Nanobody design against a mycobacterial DUF4326 protein

The target was a DUF4326 domain-containing protein from Mycobacteroides abscessus, and the sequence used may represent just one domain. Its binding site combined helical surface with neighbouring strands and loops.

Target sequence: MSEPKRIQMTRKEPWRHLHPAAIIVARPTKWGNPCRIGSVIHCSSAGKSWTRRMTAEDAVSYFEIDLRNDLLPFRIADVQAELAGHDLACWCRLEDEHGNRVPCHADVLLEIANQSCAAPNPAVR

Starting nanobody: QVQLVESGGGLVQAGGSLRLSCAASRSISSRTPWGWYRQAPGKQRELVADITGGGVIRYADSVKGRFTIARDNAKNTAYLQMNSLKPEDTAVYYCNALELGKGSANLWGQGTQVTVSS

A model of the two together, with the target as the first chain:
Amino acid sequence: MSEPKRIQMTRKEPWRHLHPAAIIVARPTKWGNPCRIGSVIHCSSAGKSWTRRMTAEDAVSYFEIDLRNDLLPFRIADVQAELAGHDLACWCRLEDEHGNRVPCHADVLLEIANQSCAAPNPAVR
Amino acid sequence: QVQLVESGGGLVQAGGSLRLSCAASRSISSRTPWGWYRQAPGKQRELVADITGGGVIRYADSVKGRFTIARDNAKNTAYLQMNSLKPEDTAVYYCNALELGKGSANLWGQGTQVTVSS
Repeated sequence: MSEPKRIQMTRKEPWRHLHPAAIIVARPTKWGNPCRIGSVIHCSSAGKSWTRRMTAEDAVSYFEIDLRNDLLPFRIADVQAELAGHDLACWCRLEDEHGNRVPCHADVLLEIANQSCAAPNPAVR
Repeated sequence: QVQLVESGGGLVQAGGSLRLSCAASRSISSRTPWGWYRQAPGKQRELVADITGGGVIRYADSVKGRFTIARDNAKNTAYLQMNSLKPEDTAVYYCNALELGKGSANLWGQGTQVTVSS
């Protein structure tokens, strides 16, 4: 038995036949990342400001922030209840041309869904 | 364990300014995002602003152009400069630092009251 994994959806490959139990986590499903790679974002450091395009890494970081801070229309508990044990399918490439893993919000969902339910952080203020 | 402590809240007249500070009790990673959230009585907590380790910033639409978030990694501190304050900005303001990824830790301060009088 293999660990749940991220599946790349393509129009040229029959990914659904190879992975019939995979759950689509791309937009427009509720699991989709509202952050759009390539959108213009604002940055600031050391009193300087500039703009640049949102990278995959930026989008994934914001997805995790939003999920863990309850800014999404679903919660961590929903991720665990509905996605645990499933391969997750998204359009994002698995690797770039250099063989490096391309980040995707599906990675966040995989980690959270299949992590043993650790005790929450103590309710210490 | 790491504690976040907010300061700089208080009572201010509309149109005034306040600067909130949030200090961590020990060093945290420069890659850790910081955020400010607020909660008015009877309302849900809402994001005011956050800043990632890479310096990417988001603001709520209601505060854009009036509020500025900053971080000082050497001091393990985040700031929120609040200008042109309005009575609807009245809330308890909470600092957040969220260690992302495997073994993540989600840290929240106890909050500081901001009251904007007309």

All structures and binding effects here are model predictions, and experiments might show otherwise. Residues are numbered sequentially along each chain, without an antibody numbering scheme. Every mutation was made in the nanobody, and each variant was compared with the parent sequence, meaning the best design up to that point.

Variant 1. With N106E in CDR3, predicted binding was greatly reduced. Asn106 had hydrogen-bonded to the target's Asn69 and the backbone of its Arg68, whereas glutamate only grazed them. A carboxylate cannot donate hydrogen bonds as an amide does, which may explain the loss. Elsewhere, the binder's Lys102 left target Glu111, and its Asp50 came near the like-charged target Asp66. The parent sequence was kept.

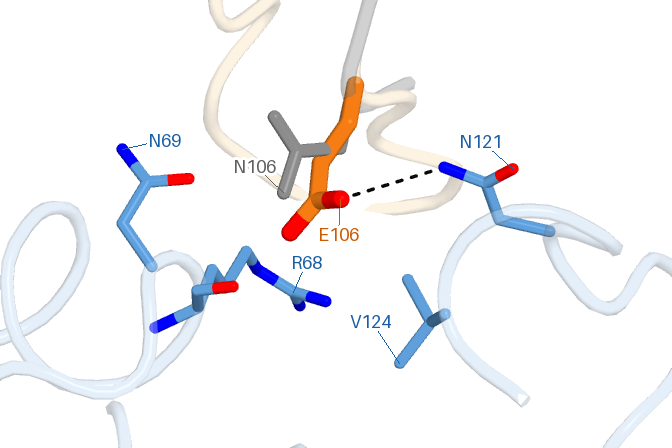
N106E near target Arg68 and Asn69, with the old side chain in gray, the new one in orange and target residues in blue. Each close-up shows one of several predicted models, with close polar atoms joined by dashes; the text goes by what most predictions agree on, which may be fewer bonds.

Variant 2. L100D, also in CDR3, ranked worse and was dropped. Leu100 had rested against the target's helical Ser61 and Glu64, but aspartate found no lasting contact, perhaps being too short and repelled by Glu64. The neighbouring binder residues let go as well: Gly101 lost its backbone hydrogen bond to target Glu64, Lys102 its packing on Glu111, and Ser104 its hydrogen bond to Arg68.

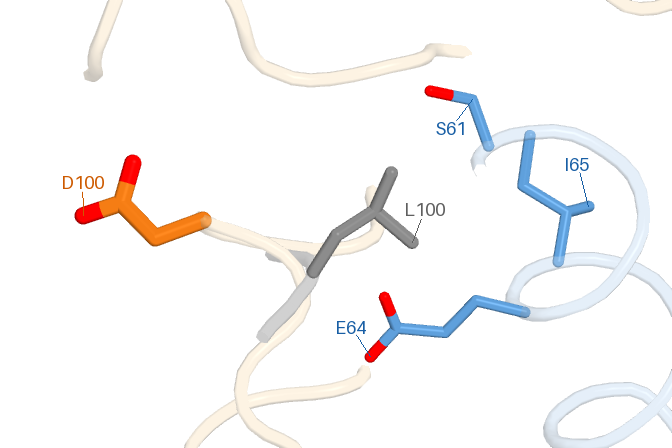
L100D beside target Ser61, Glu64 and Ile65.

Variant 3. D50N/N106L gave much weaker predicted binding and was discarded. In CDR2, residue 50 remained only marginally in contact. Leu106 lay against target Arg68 but could not reproduce the asparagine's hydrogen bonds. The binder's Leu98 shifted from target Ile65 and Arg68 to Glu64, and its Tyr37 lost contact with Leu71. Removal of the amide at 106 was a plausible cause, although D50N was not tested separately.

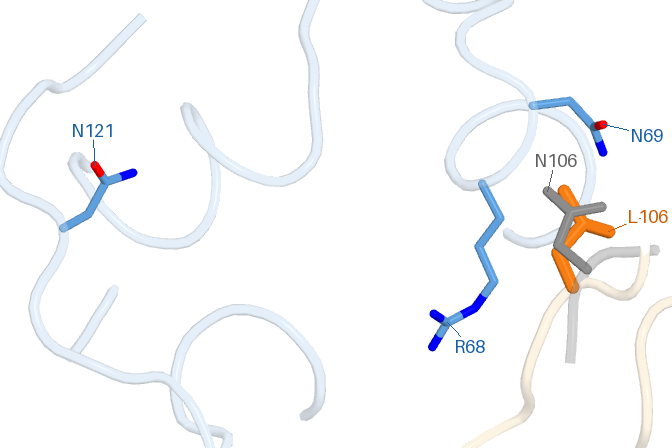
N106L with target Arg68 and Asn69.

Variant 4. N106Y ranked far worse, leaving the parent sequence in place. The complex could not be modelled reliably, so there were no new contacts to interpret. Together with the glutamate and leucine results, this suggested that the site beside target Arg68 and Asn69 suits a compact amide.

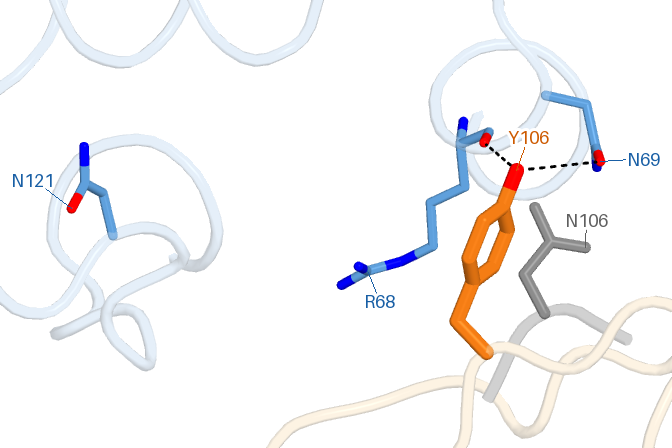
N106Y near target Arg68 and Asn69.

Variant 5. Predicted binding fell sharply with the CDR3 mutation N96S, which was rejected. Asn96 had hydrogen-bonded to target Asn69, and the variant had no dependable binding orientation. Serine is also polar, but may have been too short to make that bond.

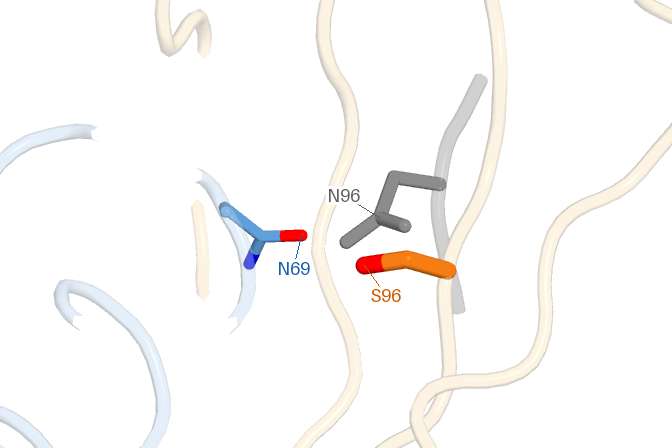
N96S next to target Asn69.

Variant 6. N96D/S104D also ranked far worse and was set aside. It put negative charges in place of CDR3 side chains that had hydrogen-bonded to target Asn69 and Arg68, respectively. The modelled arrangement was too uncertain to interpret, and neither mutation could be blamed individually.

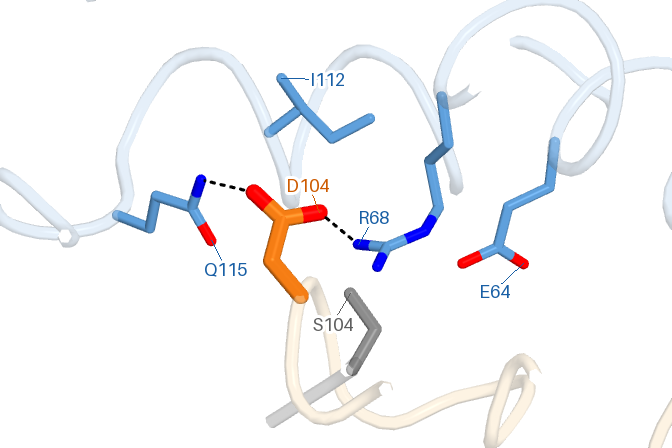
S104D among target Glu64, Arg68, Ile112 and Gln115.

Variant 7. I57V in CDR2 improved predicted binding, and this variant became the parent sequence. The backbone hydrogen bond to the target's strand residue His42 persisted, while side-chain packing moved from target Ser44 to His42 and Cys43. Valine retains the β-branching that favors strands, and being smaller may have let it fit more snugly.

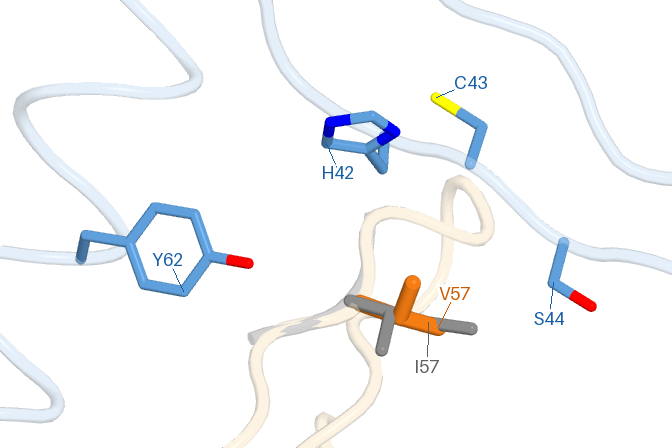
I57V against target His42, Cys43 and Ser44.

Variant 8. Predicted binding was weaker with V56Y/L98N, so neither mutation was kept. In CDR2, Tyr56 still touched target Ile41 and reached Arg52, but lost valine's packing and backbone hydrogen bond with Tyr62. In CDR3, Asn98 exchanged leucine's packing on target Ile65 and Arg68 for a hydrogen bond to Asn69. Either loss of nonpolar contact could have outweighed the gains.

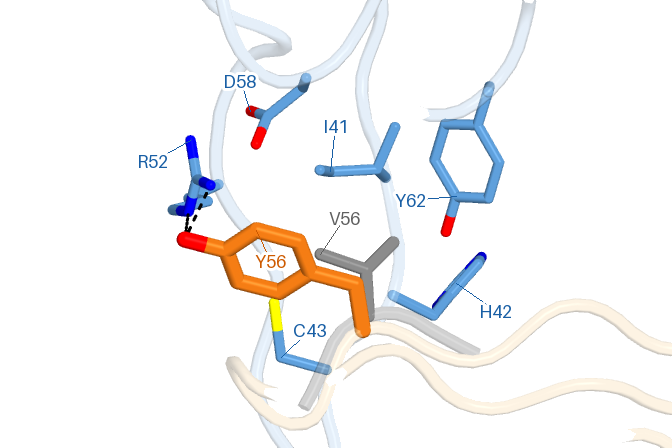
V56Y with target Ile41, Arg52 and Tyr62.

Variant 9. K102R in CDR3 left predicted binding essentially unchanged and was not adopted. Arginine lay against target Glu111 as lysine had, suggesting that either long, positively charged side chain could serve.

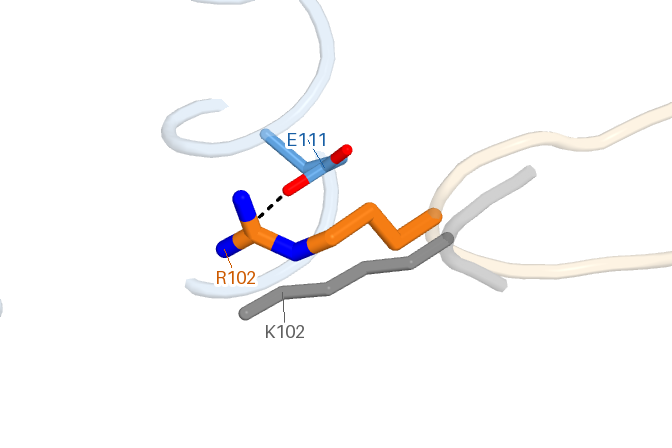
K102R beside target Glu111.

Variant 10. V56I/S104G ranked about level with the parent sequence, which was retained. Ile56 added contacts with target Arg52 and Asp58 to those with Ile41 and Tyr62, but lacked the backbone hydrogen bond to Tyr62. Gly104 gave up serine's hydrogen bond and packing with target Arg68. The mutations may each have been neutral, or their effects may have cancelled.

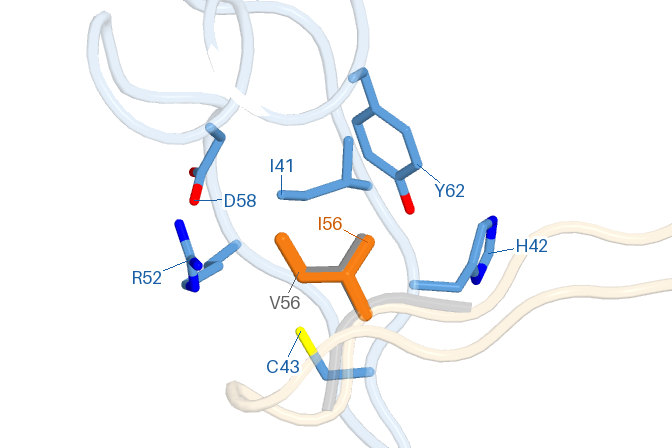
V56I among target Ile41, Arg52, Asp58 and Tyr62.

Variant 11. The CDR2 pair D50F/V57N greatly reduced predicted binding and was discarded. No trustworthy model of the complex emerged. Phenylalanine might have crowded target Tyr62 and Ile65, which Asp50 had only brushed, or asparagine might have suited the pairing with target His42 less well than valine. The two possibilities were not separated.

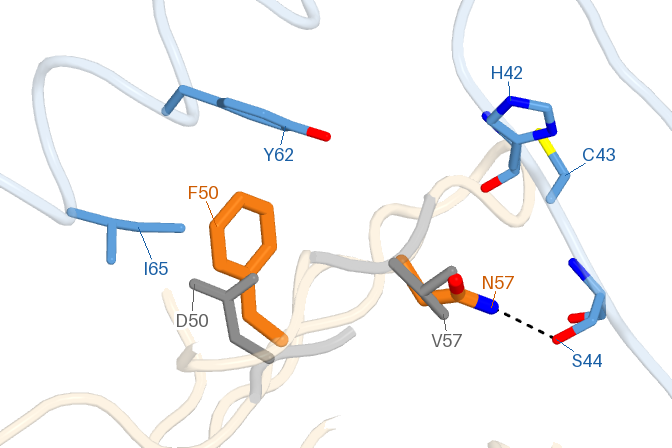
D50F/V57N near target His42, Cys43, Tyr62 and Ile65.

Variant 12. L100Y ranked worse and was not carried forward. Tyrosine kept contact with target Glu64 but not Ser61, and the binder's Gly101, Lys102 and Ser104 lost the same interactions as with L100D. Since a small acid and a large aromatic had similar effects, leucine's shape probably helped seat this stretch of CDR3.

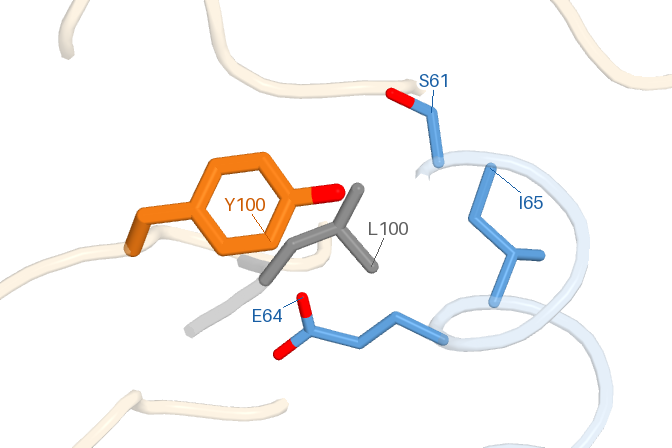
L100Y beside target Ser61, Glu64 and Ile65.

Variant 13. G55Y/G103N gave stronger predicted binding and became the new parent sequence. In CDR2, Tyr55 preserved glycine's backbone hydrogen bond to target Ser44 and added packing against Ser44 and Ser45. Position 103 in CDR3 had no persistent target contact before or after. The added aromatic surface was the likelier explanation, though an indirect effect of Asn103 could not be excluded.

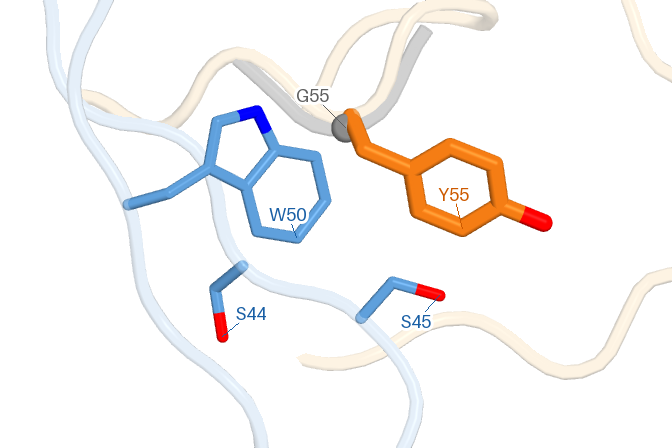
G55Y with target Ser44, Ser45 and Trp50.

Variant 14. With Y55G/V56I, predicted binding was reduced, and the parent sequence stood. Gly55 kept the backbone hydrogen bond but lost the ring's packing on target Ser44 and Ser45. Ile56 made the same contacts as in variant 10. Because Asn103 was still present, the result supported a role for Tyr55, although V56I may have contributed to the decline.

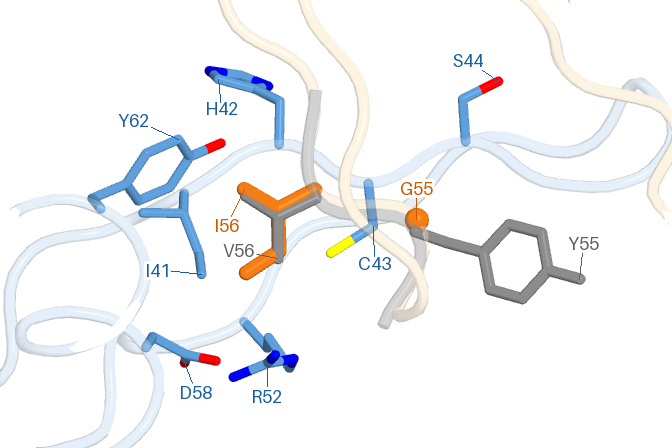
Y55G/V56I near target Ile41, Ser44, Arg52 and Tyr62.

Variant 15. K102R/S104A made no appreciable difference to predicted binding and was not retained. Arg102 formed a salt bridge with target Glu111 but lacked the backbone hydrogen bond that Lys102 by then made to target Gln115. Ala104 still touched target Arg68 without hydrogen-bonding to it, and the binder's Val56 lost its backbone bond to target Tyr62. A new salt bridge thus did not guarantee a better rank.

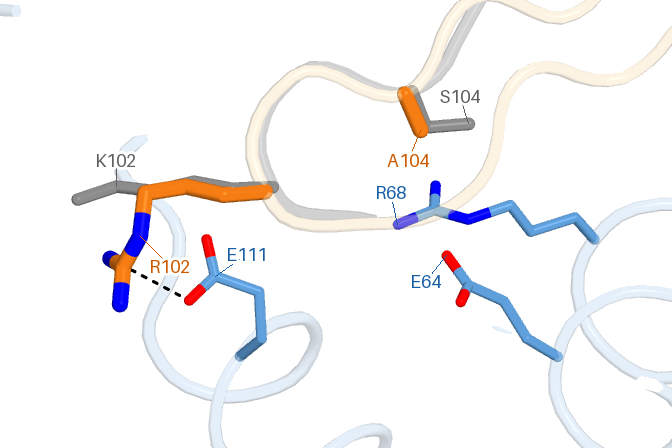
K102R/S104A with target Glu64, Arg68 and Glu111.

The best design was variant 13, which carried G55Y/I57V/G103N. It ranked better than the starting nanobody, and its interface was predicted with confidence.

Final nanobody: QVQLVESGGGLVQAGGSLRLSCAASRSISSRTPWGWYRQAPGKQRELVADITGGYVVRYADSVKGRFTIARDNAKNTAYLQMNSLKPEDTAVYYCNALELGKNSANLWGQGTQVTVSS

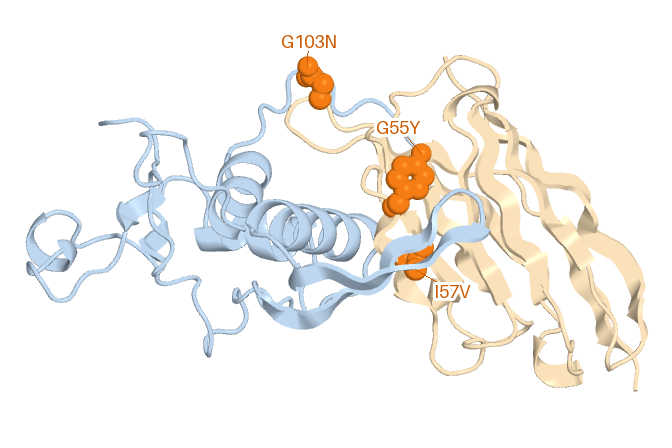
The final complex, with the target in pale blue, the binder in pale orange and side chains that differ from the start as orange spheres.

On the target's helical surface, the predictions favor asparagine at binder positions 96 and 106, hydrogen-bonding to target Asn69, with the binder's framework residues Tyr37 and Trp108 packed against that same residue. They also favor leucine at binder position 100, against target Ser61 and Glu64. The binder's Leu98 on target Ile65 and Arg68, and its Arg58 paired with target Asp66, remained in the best design, though neither was tested alone.

Along the target strand from Ile41 to Ser45, the predictions favor backbone pairing by CDR2, with valine at binder position 57, probably tyrosine at 55, and a β-branched aliphatic residue at 56 against target Ile41 and Tyr62. Binder position 102 accepted lysine or arginine, and 104 tolerated glycine or alanine in the combinations tried. The changes to avoid are replacing Asn96 or Asn106, putting an acidic or aromatic residue at 100, and the pairs V56Y/L98N and D50F/V57N.